Substitutions in an antibody Fv directed at human neurofascin

The starting design is an antibody Fv, a pair of heavy and light variable domains, with no reliably defined position on its target, a fibronectin type-III domain of human neurofascin. All structures and binding effects described here are predicted by computation and have not been measured.

The target sequence is: APDEQSIWNVTVLPNSKWANITWKHNFGPGTDFVVEYIDSNHTKKTVPVKAQAQPIQLTDLYPGMTYTLRVYSRDNEGISSTVITFMTSTAYT

The starting design is: VH: EVQLVESGAEVKKPGSSVKVSCKASGGLSRRYGFSWVRQAPGQGLEWMGGIATNDGYTNYAQKFQGRVTITADRSTSTVYMELSGLRSEDTAVYYCARLRFGYSGAKLDLWGRGTLVTVSS VL: QSVLTQPPSASGTPGQRVTISCSGSSSNIGSNDVYWYQQLPGTAPKLLIYRNNKRPSGVPDRFSGSKSGTSASLAISGLRSEDEADYYCATLVAFLLYAVFGGGTKLTVL

A model of the two together, with the target as the first chain:
């Protein structure tokens, strides 16, 4: 674990229309987070996450789409994770 | 109390490169990123790119892709912007600006005084 | 050519209320917060409004912002001569370090 407060090991398990997100952190156990992500159309989505409510599932994703994501601690000046890029799987009819 | 101190004005020949520095007096914090914004004489603000100091992630405007490189050195608390292949239309004031991360507080809240770069033959 | 469109100029007399518009699209203003910057002649830009309608400490309440659909507006009430400046709207995707500025509006106080 890092020697400063941080968020690391953001893990994405994508499907075609959803994805499960987890991460590690060294904040207190009551810390809330925010997941922000953007699709290739530059539409930003923001998902608040209560303390210890991982994994978080992102829903209503488009199949075969590339997304960019960060996780923040929930405050006005919170610490963020690295940028994570993932692609949803393609869908079958 | 962070101040952003930019390097001094420069005069450059076409085809050369310029590297402008921006020192953050309070250090480089993981909660901040930095943007470079330029302004040609009599023109508006134009975002060039930015860097996150926590992980080194960079993002560049398409117009500058391939010519701009933004780096950070945490040991000297300094962010750099290098622009190559200079042309006369690159004459501008180059600002560094601090981007505060945060769900409810994201903003470009602190600006350097700007560095004039003049490209002339 | 800016994706955020502002009128190139605006004017008013002291004491009046002026508004400056900023027009965008669903992918910028429609999906992201709007910011306003004031640039006095010969100086760096200064944050005036963030997150559509919030004022940083030290910005008088005669400056206000609003957003509706794909458009945003800056209003300045009780206009003063020191408000003569260039004003820029912007959208910001902070986690991608991405910003887009409007073309700017030169405000003249008559």

Numbering runs sequentially along each chain and follows no antibody scheme. Binder residues are labelled heavy or light. Each variant is made from, and compared with, the best design so far, called the incumbent.

The first variant, heavy Y57E/light A94V, exchanges an aromatic ring in CDR-H2 for an acid and enlarges a small side chain in CDR-L3. Neither original residue has a dependable contact. The probable result is a loss in affinity. The variant also lacks a settled position, so no contact explains the difference, and the starting design stays.

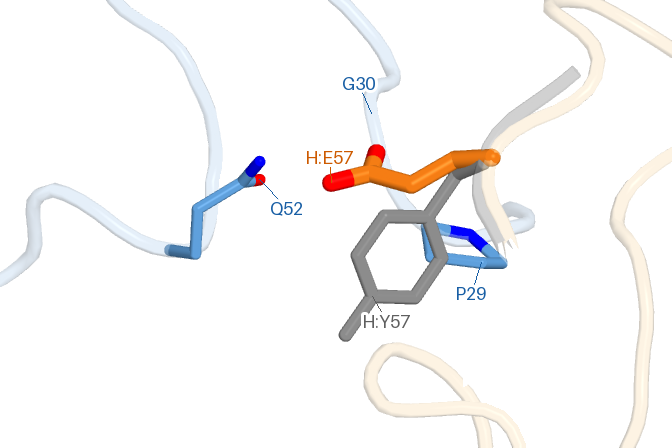
Heavy Y57E near target P29, G30 and Q52, with the old binder laid onto the new pose; in all close-ups the old side chain is gray, the new one orange and the target's residues blue. In every panel, a dashed line is a polar contact in that particular model; a bond that most other predictions lack is treated as absent in the text.

Heavy R100N/heavy F101Y/light D33N removes a positive charge and adds a hydroxyl in CDR-H3, while neutralizing an acid in CDR-L1. The replaced residues have no established partners. Binding is predicted to deteriorate. The placement remains uncertain, and the three effects cannot be separated.

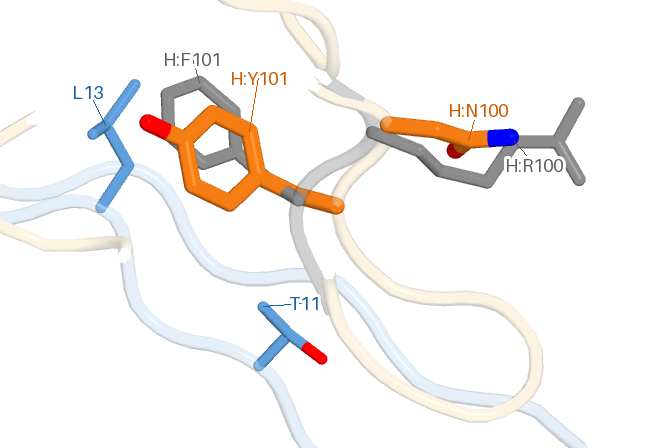
Heavy F101Y and heavy R100N near target T11 and L13, with the old binder laid onto the new pose.

Heavy D55Y/heavy Y103L/light N32D trades an acid for a ring in CDR-H2, a ring for an aliphatic side chain in CDR-H3, and an amide for an acid in CDR-L1, all at positions without known contacts. Relative to the incumbent, the combination is likely detrimental to binding. No credible interface emerges to show why.

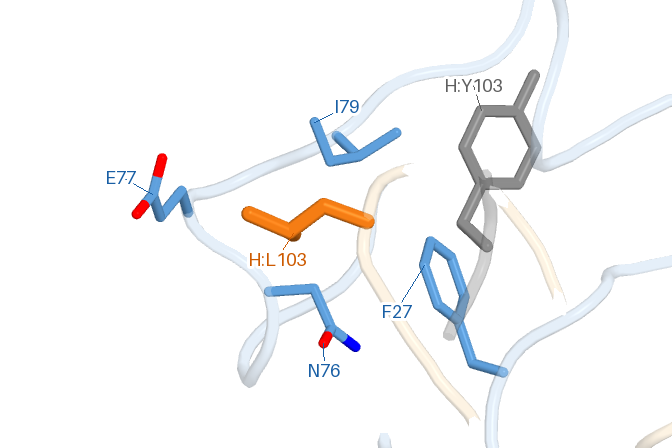
Heavy Y103L near target F27, N76, E77 and I79, with the old binder laid onto the new pose.

Heavy R30Y/heavy R100N replaces arginines in CDR-H1 and CDR-H3, neither with an assignable contact. The expected effect is lower affinity. Arginine offers both charge and long-reaching hydrogen bonds, but with the variant still unplaced, their loss is only a possible cause.

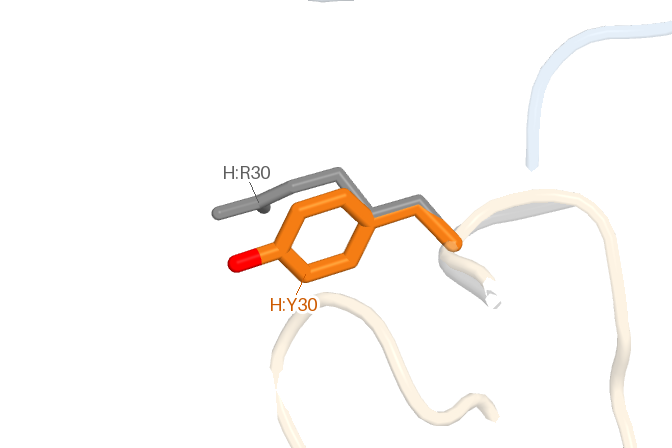
Heavy R30Y, with the old binder laid onto the new pose and no target residue near enough to draw.

Heavy G105Y/light S31R puts large side chains in place of small residues in CDR-H3 and CDR-L1, whose contacts are likewise undefined. Computed binding worsens, and the orientation stays unresolved. Replacing glycine restricts the shapes a loop can adopt, though nothing shows that this is responsible.

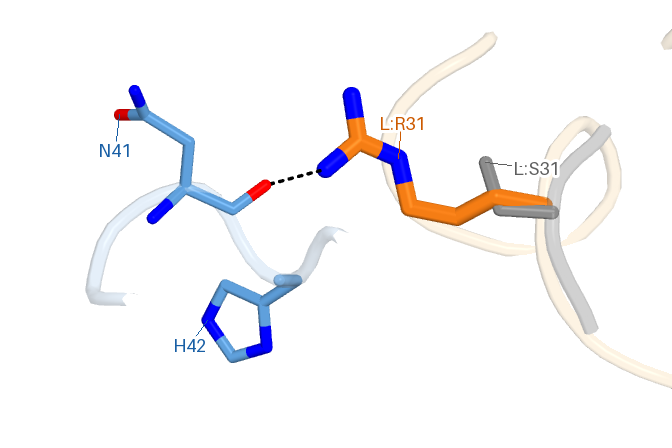
Light S31R near target N41 and H42, with the old binder laid onto the new pose.

Heavy S104G strips the side chain from a CDR-H3 serine with no identified partner. It is likely unfavorable for binding. The variant finds no definite site, so added loop flexibility is a plausible but unconfirmed explanation.

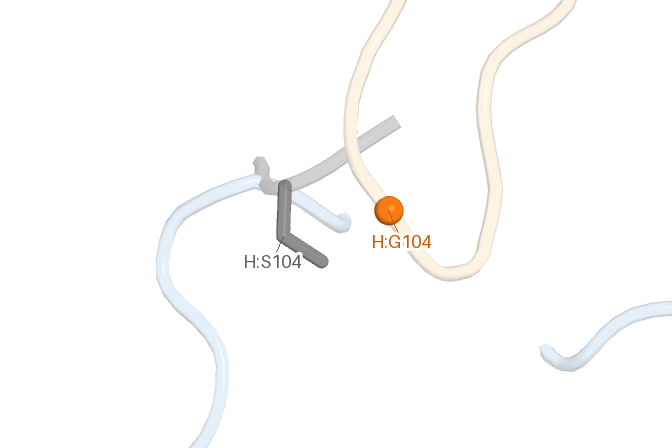
Heavy S104G, with the old binder laid onto the new pose and no target residue within drawing range.

Heavy Y57M/light S27D substitutes a flexible hydrophobic side chain for the CDR-H2 tyrosine and adds an acid to CDR-L1. What the old residues touch is unknown. Affinity probably falls, and again there are no trustworthy contacts to interpret.

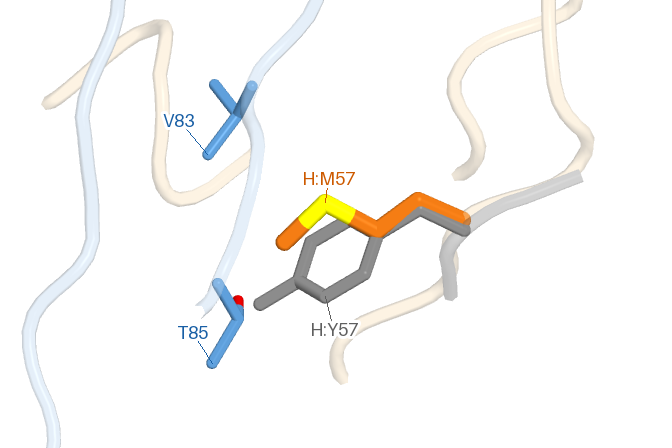
Heavy Y57M near target V83 and T85, with the old binder laid onto the new pose.

Heavy Y57R/heavy R100N/heavy F101G removes two aromatic rings and shifts a positive charge from CDR-H3 to CDR-H2, at positions still without defined partners. Binding is modelled as weaker. The variant has less aromatic surface to bury, but its uncertain placement prevents a firmer account.

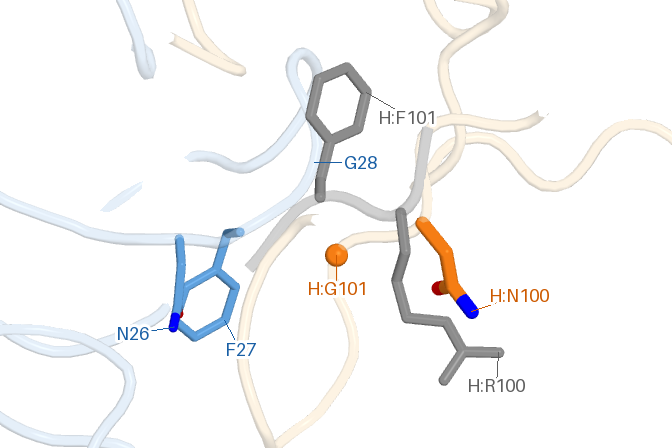
Heavy F101G and heavy R100N near target N26, F27 and G28, with the old binder laid onto the new pose.

Heavy R100N/light Y98I pairs the same arginine replacement with a change from aromatic to branched aliphatic in CDR-L3. Neither old residue has a reliable contact. The pair is likely to impair binding, and it yields no clear pose. Heavy R100N has now appeared in four poorer variants, which casts suspicion on it, although it is never tested alone.

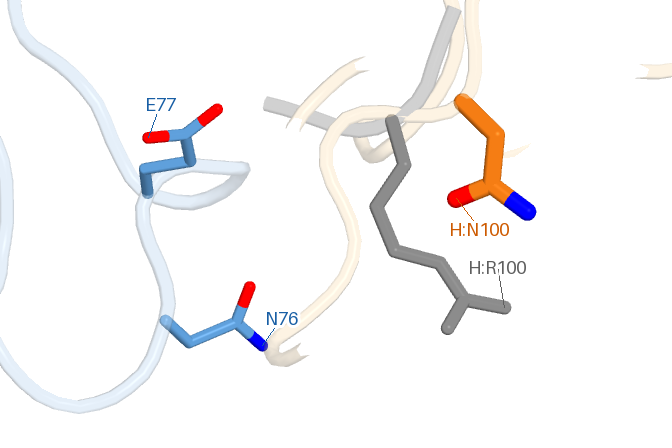
Heavy R100N near target N76 and E77.

Heavy Y57R alone exchanges the CDR-H2 tyrosine, still without a known partner, for a positive charge. The prediction is a loss in affinity, with the position on the target unresolved. Together with the less direct evidence from glutamate and methionine, this suggests that tyrosine is preferred here. The starting design remains the incumbent.

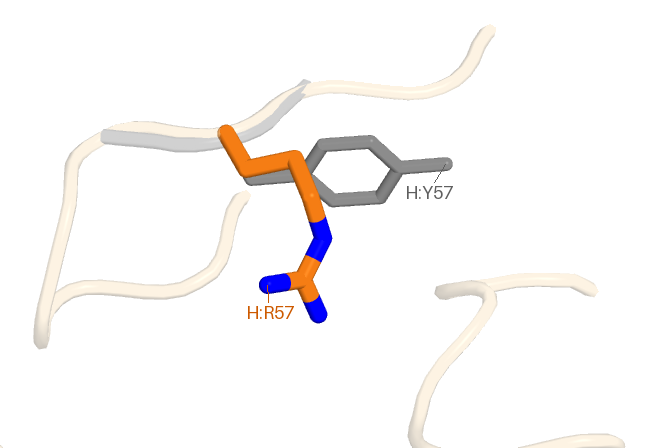
Heavy Y57R, with the old binder laid onto the new pose and no target residue close enough to show.

Heavy F101W enlarges a CDR-H3 phenylalanine, which has no assignable contact, to tryptophan. Binding is predicted to improve. The Fv now takes a defined position, with heavy W101 lying against target R70. A broad indole ring suits an arginine, offering surface to its aliphatic stem and electron density to its charge, and this may be what anchors the complex. The variant becomes the incumbent.

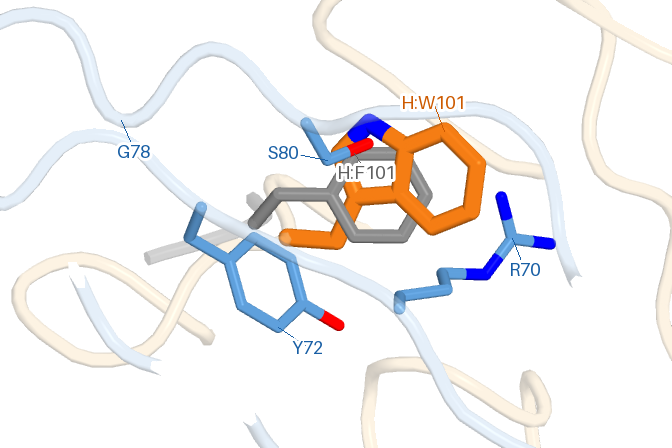
Heavy F101W with target R70, Y72, G78 and S80.

Light L97W introduces tryptophan in CDR-L3, where the leucine only grazes target R70. Relative to the incumbent, it is likely to be strongly detrimental to binding. The defined pose disappears. The larger ring may crowd a region already occupied by target R70 and its partners, so proximity to arginine is not enough to recommend tryptophan. The substitution is dropped.

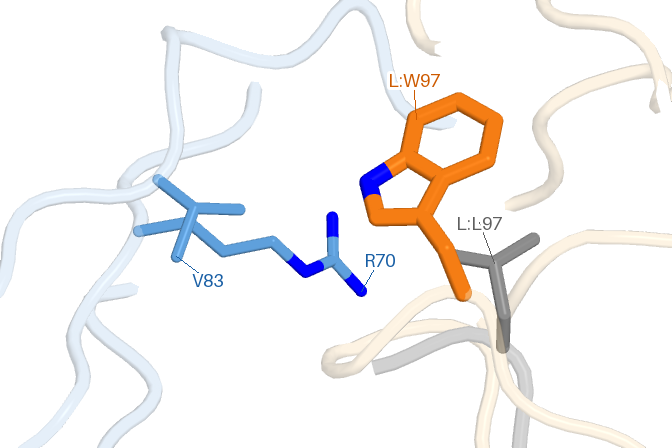
Light L97W with target R70 and V83.

Heavy S104E/light F95W changes two very different positions. Heavy S104 has no lasting contact, whereas light F95, in CDR-L3, nestles against target E36, Y37, I38, K44, R70 and Y72 and hydrogen-bonds to target R70 through its own backbone. A large loss in affinity is expected. The Fv again loses its defined position. A closely fitted phenylalanine site may have no room for tryptophan, but the added acid could also be responsible. Neither substitution is kept.

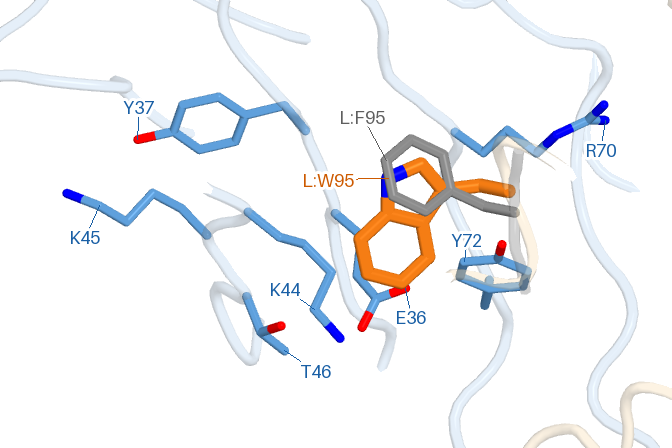
Light F95W with target E36, Y37, K44, K45, T46, R70 and Y72, the variant laid onto the earlier design's pose.

Heavy N54I/light Y98R replaces a CDR-H2 asparagine that brushes target R70, S80, S81 and T82, and a CDR-L3 tyrosine with no persistent contact. Computed binding improves greatly. Light R98 rests against target H42 and hydrogen-bonds to it, while heavy I54 only skims target R70, S80 and S81. Contact with target I79 passes from heavy R31 to heavy R30. The arginine's reach offers the most visible explanation, but the isoleucine may also help seat the heavy chain, and neither is isolated. Both join heavy W101 in the new incumbent.

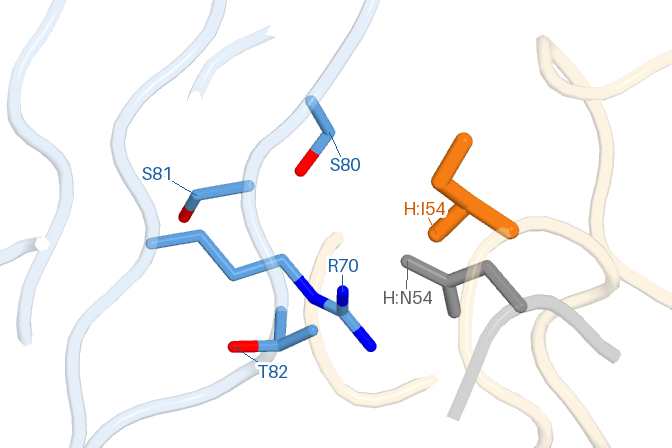
Heavy N54I with target R70, S80, S81 and T82.

Heavy A52L/heavy T53L/light S31N places adjacent leucines in CDR-H2 and an amide in CDR-L1. Beforehand, heavy A52 just reaches target R70, heavy T53 has no stable contact, and light S31 grazes target K44. The combination is likely beneficial for binding. The new residues themselves do little directly: heavy L52 still only brushes target R70, heavy L53 has no stable partner, and light N31 skims target H42, T43 and K44. Elsewhere, however, heavy I54 settles against target I79, and heavy R100 meets target E77 in a salt bridge. The gain may therefore come from a small repositioning of the loops, attributable to no single substitution. All three are retained.

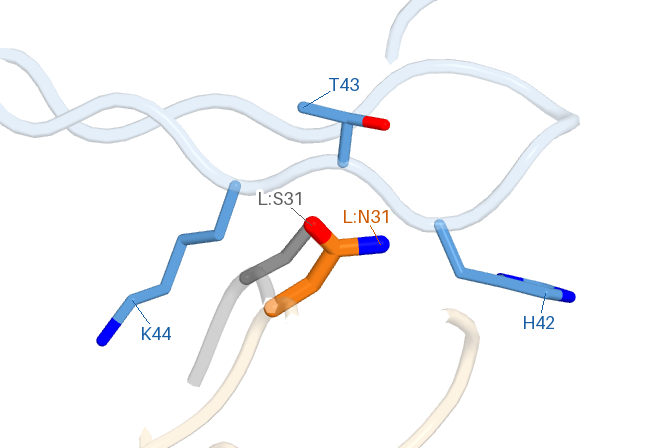
Light S31N with target H42, T43 and K44.

This last incumbent is the best design overall, with a confidently modelled interface and far better predicted binding than the start. It carries heavy A52L/T53L/N54I/F101W and light S31N/Y98R.

Its sequence is: VH: EVQLVESGAEVKKPGSSVKVSCKASGGLSRRYGFSWVRQAPGQGLEWMGGILLIDGYTNYAQKFQGRVTITADRSTSTVYMELSGLRSEDTAVYYCARLRWGYSGAKLDLWGRGTLVTVSS VL: QSVLTQPPSASGTPGQRVTISCSGSSSNIGNNDVYWYQQLPGTAPKLLIYRNNKRPSGVPDRFSGSKSGTSASLAISGLRSEDEADYYCATLVAFLLRAVFGGGTKLTVL

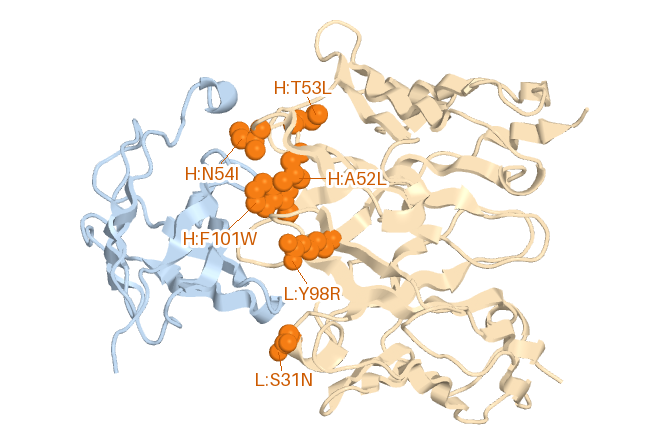
The whole final complex, with the target pale blue, the binder pale orange and the side chains that differ from the start as orange spheres.

The predictions favor a binder that covers both the target's strands around R70 and its loop from R74 to V83, with aromatic side chains at the center. Tryptophan at heavy 101, the only gain traced to a single substitution, lies against target R70, Y72, G78 and S80 and makes a backbone-to-backbone hydrogen bond with G78. Phenylalanine at light 95 fits among target E36, Y37, I38, K44, L69 and R70. Around them, heavy Y103 covers target V34, T46 and R74, and further hydrophobic surface comes from heavy I54 on target I79 and S80, heavy Y57 on target V83, and light L96 on target I38 and T68.

Complementary charges and long hydrogen-bond donors complete the modelled interface. The acid at heavy 55 pairs with target R70, and the arginine at heavy 100 with target E77. Heavy R30 hydrogen-bonds to the backbone of target D3 and Q5, heavy R31 to that of target E77, and light R98 to target H42.

The predictions disfavor tryptophan at light 97 and, less conclusively, at light 95 or an acid at heavy 104. They also argue against replacing heavy Y57 or heavy R100, or putting glycine at heavy 104, although those comparisons precede any defined pose. Added bulk appears useful only where the target has room to receive it.